# Varying a nanobody against a CRM domain protein

The target, a CRM domain-containing protein from Verrucomicrobiota: MTLSGKDRGKIKSVLKTRKVDLKLGKKGLSSNFLDEAKKVISVDKMIKVSLDADKRKRKEQTQAFAQTLGLSHISTVGRTASFCQVDEF

The starting nanobody: EVQLVESGGGLVEAGGSLRLSCVASGLTFFLMATAWFRQVPGQEREFVSHITAGGALIYYADSVKGRFTISRDNAKNAMYLQMNELKPDDTAVYYCAAIFGGPGGFSNPNNYEFWGQGTQVTVSS

Computed backbone of the complex, before any changes:
Amino acid sequence: MTLSGKDRGKIKSVLKTRKVDLKLGKKGLSSNFLDEAKKVISVDKMIKVSLDADKRKRKEQTQAFAQTLGLSHISTVGRTASFCQVDEF
Amino acid sequence: EVQLVESGGGLVEAGGSLRLSCVASGLTFFLMATAWFRQVPGQEREFVSHITAGGALIYYADSVKGRFTISRDNAKNAMYLQMNELKPDDTAVYYCAAIFGGPGGFSNPNNYEFWGQGTQVTVSS
Repeated sequence: MTLSGKDRGKIKSVLKTRKVDLKLGKKGLSSNFLDEAKKVISVDKMIKVSLDADKRKRKEQTQAFAQTLGLSHISTVGRTASFCQVDEF
Repeated sequence: EVQLVESGGGLVEAGGSLRLSCVASGLTFFLMATAWFRQVPGQEREFVSHITAGGALIYYADSVKGRFTISRDNAKNAMYLQMNELKPDDTAVYYCAAIFGGPGGFSNPNNYEFWGQGTQVTVSS
């Protein structure tokens, strides 16, 4: 299944205006954080999270979050990363 | 572009059953919250049922609760409405509606971006 450029643009637009669903705490990508993320994804198939202030940690967290939950990373703006449950983005 | 097509409407006797289908073109239907609305000529669209993109939350109008069941099959890009114990008051045009993510108010038709053309359901006594 291949998303059109129009479909990808719409997904980015929807996520751009979406409110942050979860903020990462001191424990990082804990099981509690991941369980809460699964609940959001089960409802909307989309999620926006606020990650660590440190850029290196944010990059690692983005990759681990997407891999662990089977998500595609859509965009990052500052500390905020957006994800969607699609096979290829 | 997303296009929604309803099917499964028809004429049925009171007490009977029908199953409506809503099939989407394009690959993004599984990312949308979806709903059924219905409309009788001269009246505003009435909320029937809503299911979230992931299927985790389901809502029904009180008038159909216990008789109608909404479901979806994301592999087929489809949403369904199983309508049992049909009454003459269920006679209407039924519409499939969708929006990416979730609407603020799931029962408000103005919160949905995409709409099908409708399928007529007529329940005779």

The nanobody's CDR1 loop lies against target Met1, Asp7, Ile11, Cys84 and Val86. CDR2 meets a helical stretch from target Ser42 to Asp44, and CDR3 reaches target Lys10 and Val14 on another helix. Numbering is sequential along each chain, and residues belong to the nanobody unless marked as the target's.

All structures and changes in binding here are predictions, not measurements. Each variant is built on, and compared with, the best design so far, called the parent sequence.

## Leucine 27 to phenylalanine, phenylalanine 30 to tyrosine

In CDR1, Leu27 rests on target Met1 and Phe30 on target Val86. What happens when both grow?

The pair is predicted to impair binding and is dropped. No reliable pose emerges, so crowding is only a possible cause.

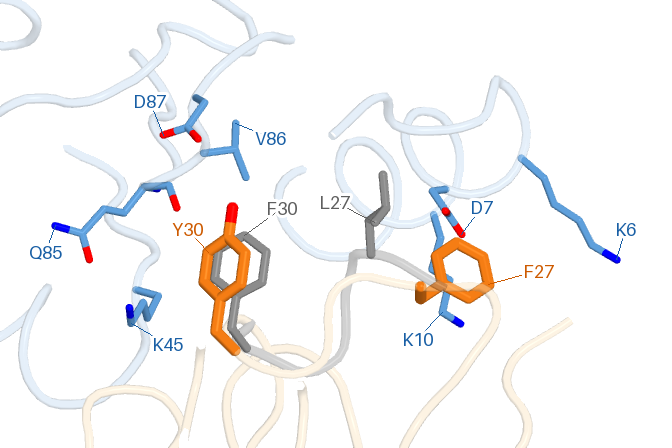
Phe27 and Tyr30 on the parent's pose near target Asp7 and Val86, with old side chains gray, new ones orange and target residues blue. The close-ups each come from a single predicted structure, whose polar contacts are dashed; the text goes by what most predictions agree on, which may be fewer bonds.

## Phenylalanine 30 to serine, glycine 102 to proline

Phe30 contacts target Val86, while Gly102 in CDR3 grazes target Asp44. How do a small polar residue and a rigid one fare?

Predicted binding is stronger, and this becomes the parent sequence. Ser30 hydrogen-bonds to target Asp87, and Pro102 lies against target Asp44. Ala53 also gains target Lys45, and Phe100 target Ile11. The hydroxyl may suit its acidic neighbor and proline may steady the loop, but their effects cannot be separated.

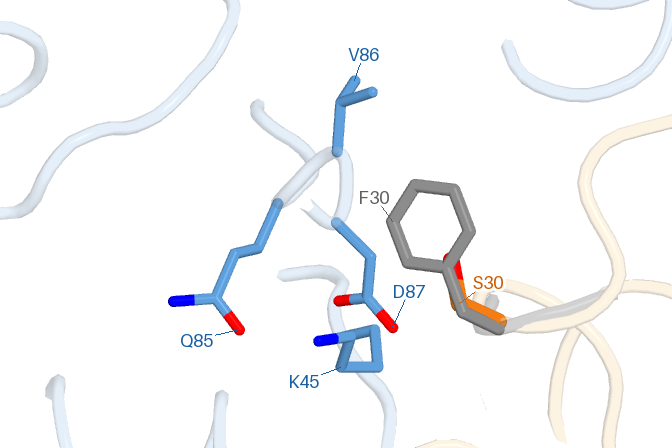
Phenylalanine 30 to serine, beside target Val86 and Asp87.

## Threonine 52 to arginine, isoleucine 58 to threonine

In CDR2, Thr52 touches target Val43 and hydrogen-bonds to its backbone; Ile58 has no steady contact. What does this exchange do?

It is predicted to stabilize the complex, and both replacements are kept. Arg52 gives up the hydrogen bond but stays against target Val43 and forms a salt bridge with target Asp44. That charge pairing is the likelier cause, since Thr58 makes no steady contact.

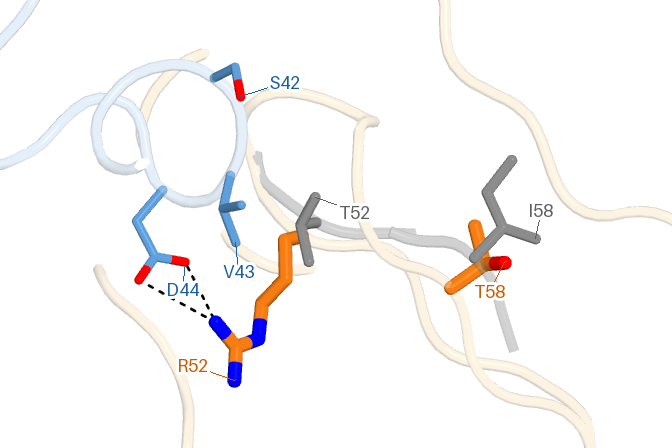
Arg52 and Thr58, with target Val43 and Asp44.

## Arginine 52 to glycine, phenylalanine 114 to proline

Arg52 engages target Val43 and Asp44, and Phe114 in CDR3 brushes target Lys10. What follows from changing both?

Predicted binding is far weaker, with no dependable pose, and the parent sequence stands. Glycine cannot form the salt bridge, and proline may distort CDR3.

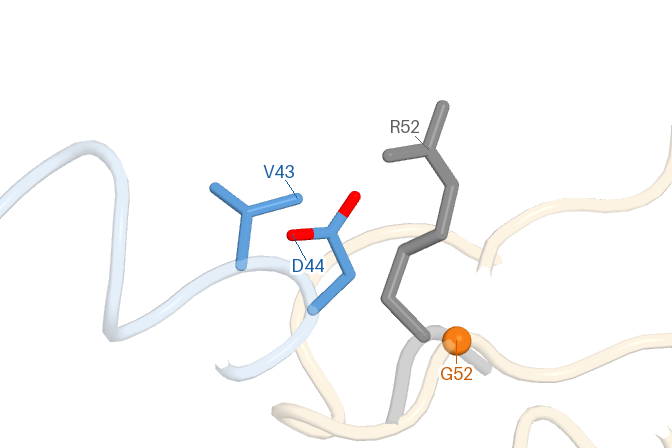
Arginine 52 to glycine, beside target Val43 and Asp44.

## Glycine 55 to serine, alanine 56 to tryptophan

Gly55 skims target Ser42 and Val43, and Ala56 sits against both. How does CDR2 respond to larger residues?

The variant is predicted to be severely damaging and is discarded. Its placement is uncertain, but tryptophan may be too bulky so near the target helix.

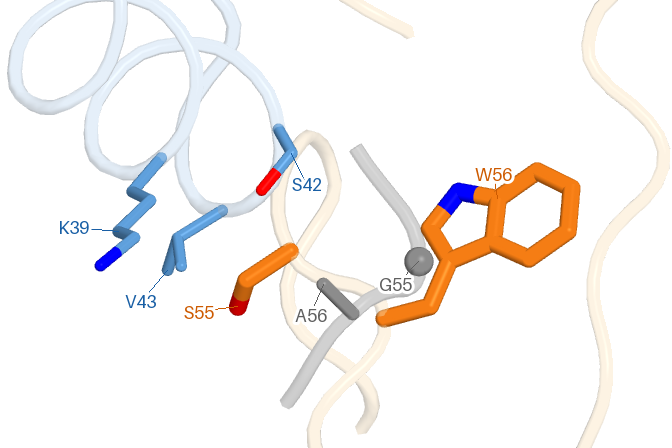
Ser55 and Trp56 on the parent's pose, near target Ser42 and Val43.

## Threonine 28 to tyrosine, serine 30 to aspartate, glycine 54 to asparagine, proline 102 to glutamine

In the parent sequence, Thr28 hydrogen-bonds to target Asp7, and Ser30 now only grazes target Lys45 and Asp87. Gly54 shares a backbone hydrogen bond with target Val43, and Pro102 contacts target Asp44. What results from replacing all four?

The set is computed to be strongly unfavorable and is dropped. Asp30 could repel target Asp87, but with four changes and no trustworthy pose, the cause stays open.

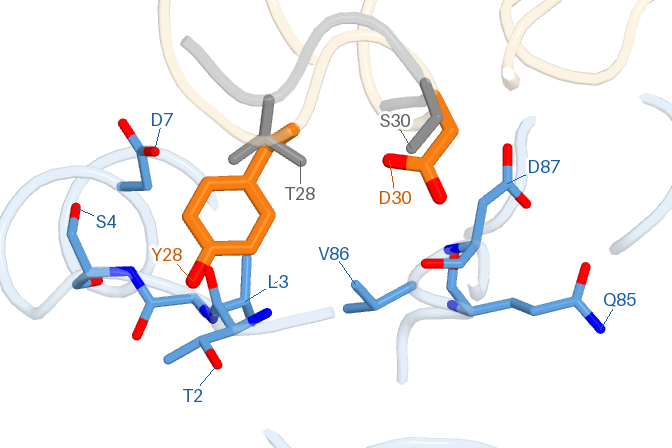
Tyr28 and Asp30 on the parent's pose, near target Asp7 and Asp87.

## Threonine 28 to leucine, phenylalanine 100 to tyrosine

Thr28 bonds to target Asp7, and Phe100 in CDR3 covers target Lys10 and Ile11. What comes of moving a hydroxyl from one position to the other?

The pair is predicted to be tolerated, with no clear gain, so the parent sequence stays. Leu28 rests on target Asp7, Tyr100 keeps both contacts, and Leu31 adds target Lys45. Nonpolar contact may offset the lost hydrogen bond.

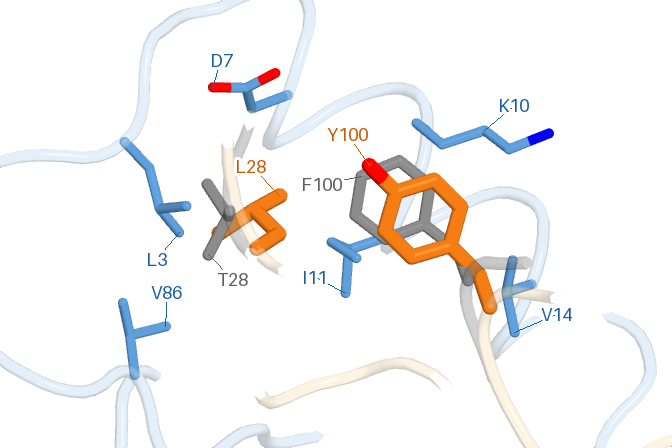
Leu28 and Tyr100, with target Asp7, Lys10 and Ile11.

## Serine 30 to glycine, leucine 31 to glycine, glycine 54 to alanine, phenylalanine 100 to serine

Ser30 lies at the rim, Leu31 meets target Ile11 and Cys84, Gly54 bonds to target Val43, and Phe100 covers target Lys10 and Ile11. How does this combination fare?

It is predicted to destabilize the complex greatly and is not kept. No convincing pose remains, plausibly because both hydrophobic side chains on target Ile11 are gone.

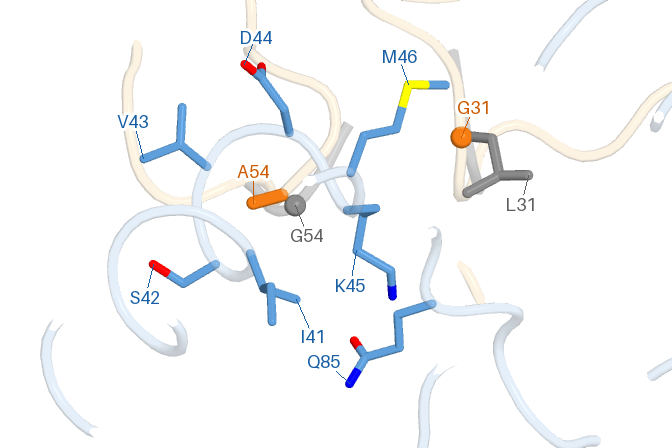
Gly31 and Ala54 on the parent's pose, near target Val43, Lys45 and Met46.

## Threonine 28 to valine, arginine 52 to serine

Thr28 and Arg52 make polar contacts with target Asp7 and Asp44, respectively. What do valine and serine offer?

Predicted binding is weaker, leaving the parent sequence in place. Val28 touches target Leu3 and Asp7, and Ser52 hydrogen-bonds to the target Val43 backbone. Leu31 gains target Lys45, while Phe100 loses target Ile11. The missing salt bridge probably outweighs the additions.

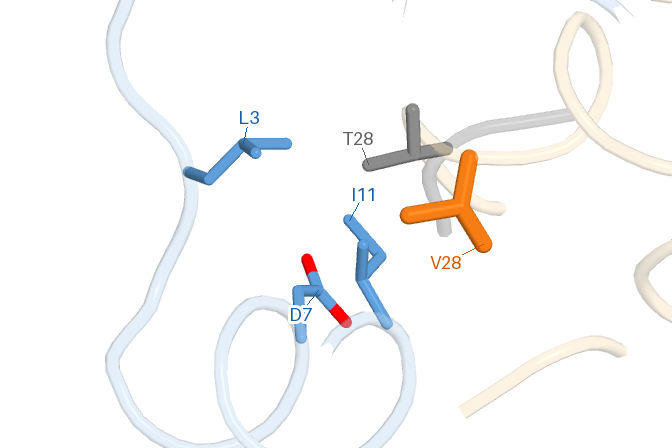
Threonine 28 to valine, among target Leu3, Asp7 and Ile11.

## Alanine 53 to tyrosine, proline 102 to histidine

Ala53 bonds through its backbone to target Val43 and touches target Asp44 and Lys45; Pro102 also meets target Asp44. What is the effect of aromatic rings here?

They are predicted to impair binding severely and are dropped. The pose is unresolved, though two large rings may overcrowd target Asp44.

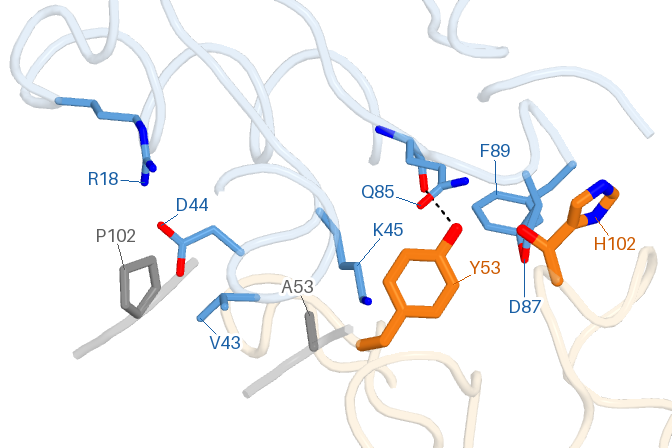
Tyr53 and His102, with target Asp44 and Lys45.

## Leucine 31 to proline, phenylalanine 114 to histidine

Leu31 sits on target Ile11 and Cys84, while Phe114 just reaches target Lys10. How does the variant compare?

It is computed to be highly unfavorable, lacks a credible pose and is set aside. Proline has less reach than leucine and may also bend CDR1.

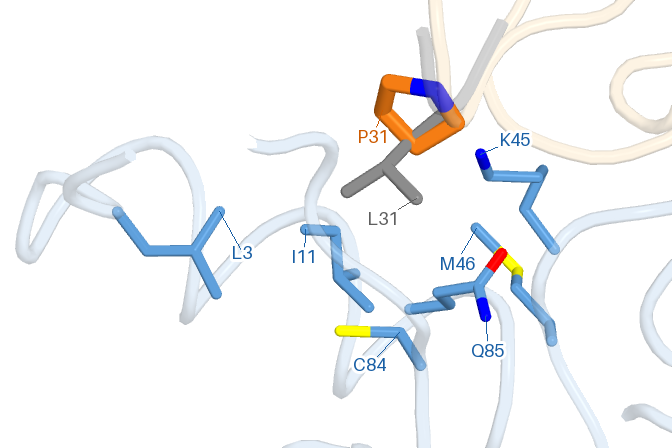
Pro31 on the parent's pose, near target Ile11 and Cys84.

## Arginine 52 to serine, alanine 56 to glycine

Arg52 pairs with target Asp44, and Ala56 contacts target Ser42 and Val43. What happens when both shrink?

Predicted binding is much weaker, with no settled pose, so neither is kept. The fall exceeds that of the earlier Ser52 variant, suggesting that the side chain at 56 also matters.

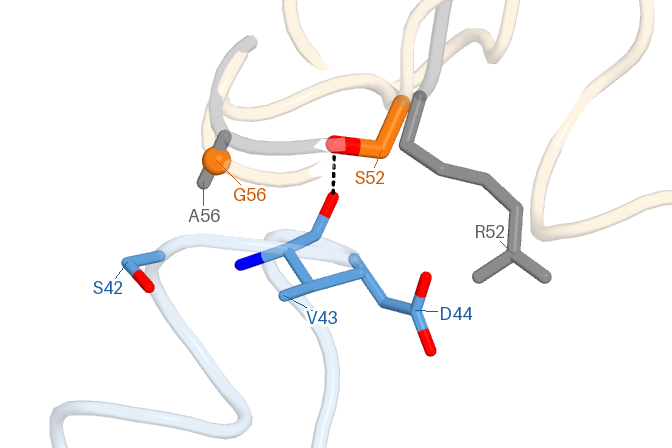
Ser52 and Gly56, with target Ser42, Val43 and Asp44.

## Serine 30 to lysine, phenylalanine 114 to tryptophan

Ser30 lightly touches target Lys45 and Asp87, as Phe114 does target Lys10. What do larger side chains bring?

They are predicted to be damaging and are dropped. Lys30 only grazes target Lys45 and Val86, forming no salt bridge with target Asp87. Trp114 settles on target Lys10 and Phe100 gains target Asp7, while Ala56 loses target Ser42. These mixed shifts do not clearly explain the result.

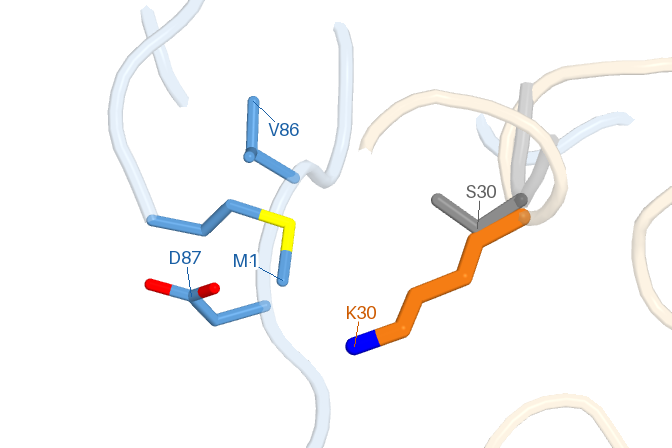
Serine 30 to lysine, near target Val86 and Asp87.

## Threonine 28 to valine, alanine 56 to valine, phenylalanine 100 to tyrosine, glycine 105 to arginine

Thr28 bonds to target Asp7, Ala56 meets target Ser42 and Val43, and Phe100 covers target Lys10 and Ile11. Gly105 in CDR3 has no steady contact. What is the net effect?

The set is predicted to improve binding and becomes the parent sequence. Val28 contacts target Leu3 and Asp7, Val56 keeps only target Val43, Tyr100 keeps only target Lys10, and Arg105 stays free. Leu31 gains target Lys45, while Ala53 loses its backbone bond. The valines may fit nonpolar surfaces better, but no single replacement can be credited.

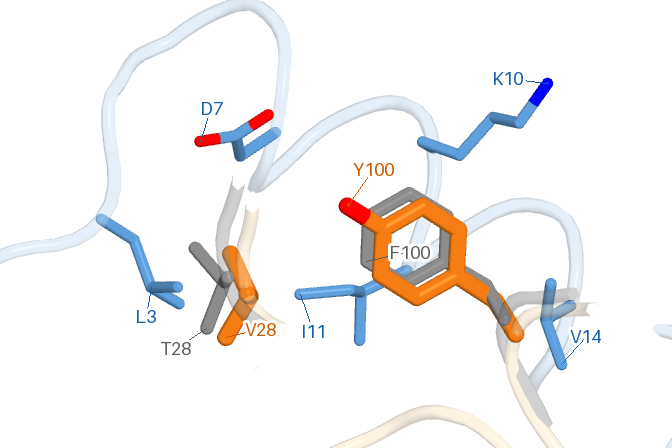
Val28 and Tyr100, with target Leu3, Asp7 and Lys10.

## Leucine 57 to glutamate, glycine 104 to lysine

Leu57 in CDR2 leans on target Val43; Gly104 in CDR3 has no steady partner. What does adding charges do?

Predicted binding is essentially unchanged, and the parent sequence is retained. Glu57 still touches target Val43, perhaps through its methylene groups, and Lys104 finds no lasting contact.

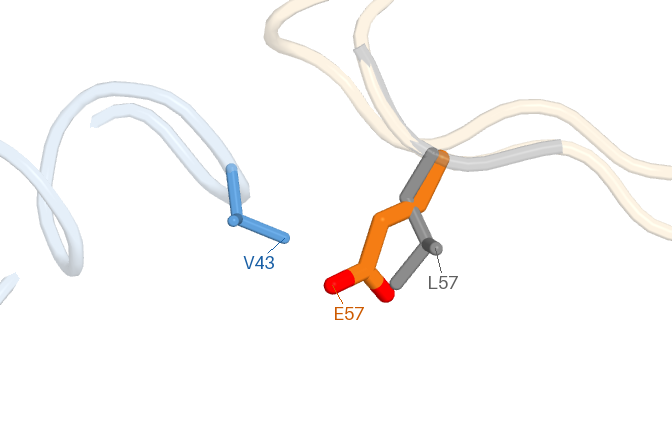
Leucine 57 to glutamate, beside target Val43.

## Valine 28 to threonine, arginine 52 to serine, valine 56 to proline, leucine 57 to lysine

Val28 meets target Leu3 and Asp7. Arg52, Val56 and Leu57 all touch target Val43, with Arg52 also bridging to target Asp44. How do these replacements fare?

They are predicted to destabilize the complex sharply and are discarded. No reliable pose is found; losing the salt bridge while reshaping CDR2 is a plausible cause.

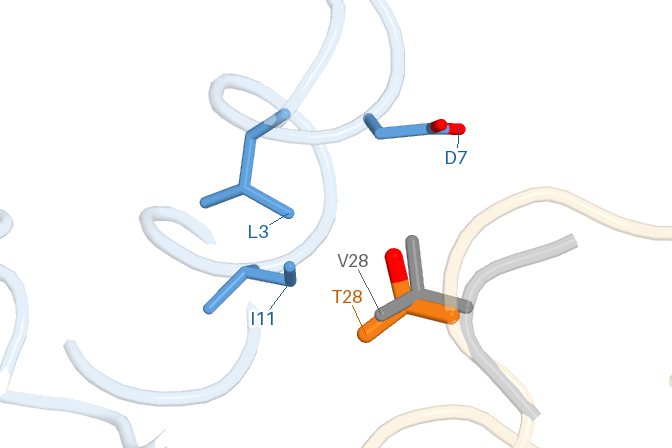
Thr28 on the parent's pose, near target Leu3 and Asp7.

## Leucine 31 to glutamate, glutamate 113 to glycine

Leu31 contacts target Ile11, Lys45 and Cys84, and Glu113 in CDR3 forms a salt bridge with target Lys10. What if the acidic side chain moves to CDR1?

The change is predicted to be very damaging and is dropped. The pose is doubtful, but the variant removes a charge pair and probably puts a carboxylate on a largely nonpolar patch.

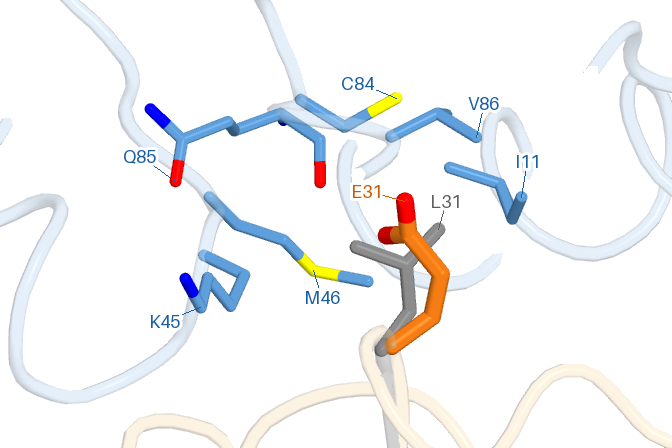
Glu31 on the parent's pose, near target Ile11, Lys45 and Cys84.

## Valine 28 to isoleucine, arginine 52 to leucine, tyrosine 100 to glutamate

Val28 touches target Leu3 and Asp7, Arg52 target Val43 and Asp44, and Tyr100 target Lys10. How does this trio compare?

Predicted binding is far weaker, with no firm pose, and the parent sequence stands. Leucine cannot pair with target Asp44, and glutamate may be a poor substitute for a ring against the target lysine's carbon chain.

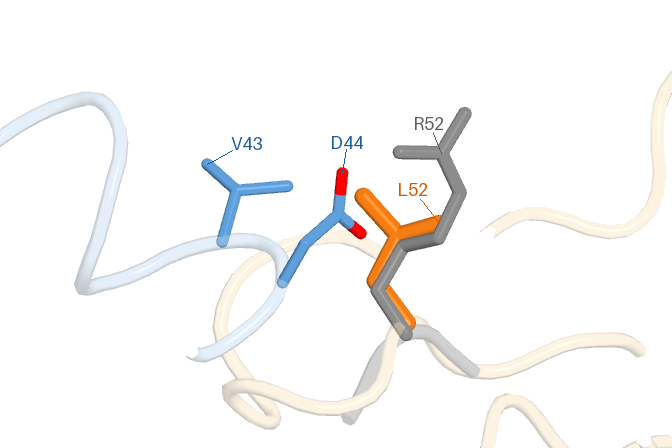
Leu52 on the parent's pose, near target Val43 and Asp44.

## Methionine 32 to threonine, glycine 104 to lysine, asparagine 108 to glycine

Met32 in CDR1 and Gly104 and Asn108 in CDR3 all lack steady target contacts. What does replacing them do?

The variant is predicted to be advantageous and is adopted. None of the new residues holds a steady contact either, so contacts do not explain the gain; altered loop shape is one possibility.

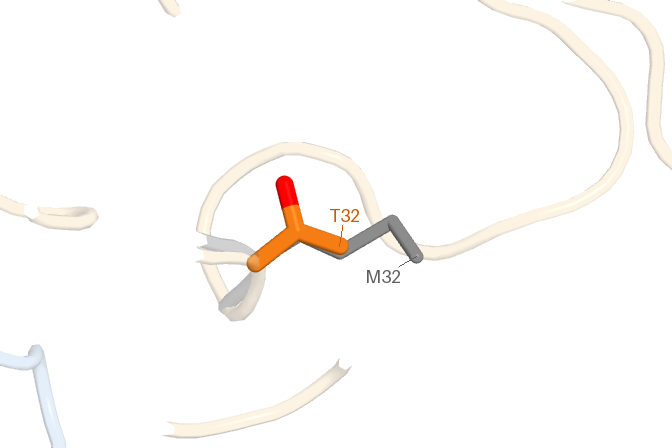
Methionine 32 to threonine, with no target residue near enough to draw.

## What the target asks of a binder

That last variant is the best overall: EVQLVESGGGLVEAGGSLRLSCVASGLVFSLTATAWFRQVPGQEREFVSHIRAGGVLTYYADSVKGRFTISRDNAKNAMYLQMNELKPDDTAVYYCAAIYGPPKRFSGPNNYEFWGQGTQVTVSS

Its predicted binding is far stronger than the starting nanobody's, and its interface is modelled with confidence. Framework Ala75 also touches target Phe89, and Tyr100 again reaches target Ile11.

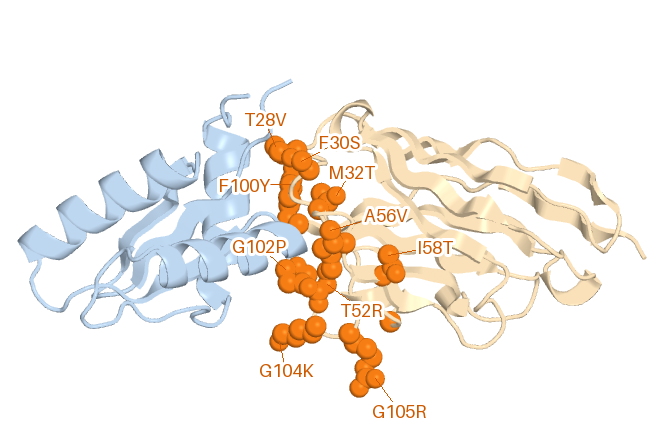
The final complex, with the target pale blue, the nanobody pale orange and side chains that differ from the start as orange spheres.

The predictions favor a CDR2 fitted closely around target Val43: a backbone hydrogen bond from Gly54, compact side chains at 53 and 56, and Arg52 paired with target Asp44, which Pro102 also touches. Along the other target helix, they favor Val28 against target Leu3 and Asp7, hydrophobic Leu31 between target Ile11 and Cys84, an aromatic ring at 100, and Glu113 paired with target Lys10. Serine is the favored residue among those tried at 30, while 57 appears permissive.

The predictions argue against removing either salt bridge, replacing Leu31 with glycine, proline or glutamate, losing the ring at 100, or placing large rings at 53 and 56. Because every variant combines replacements, these position-by-position preferences remain inferences.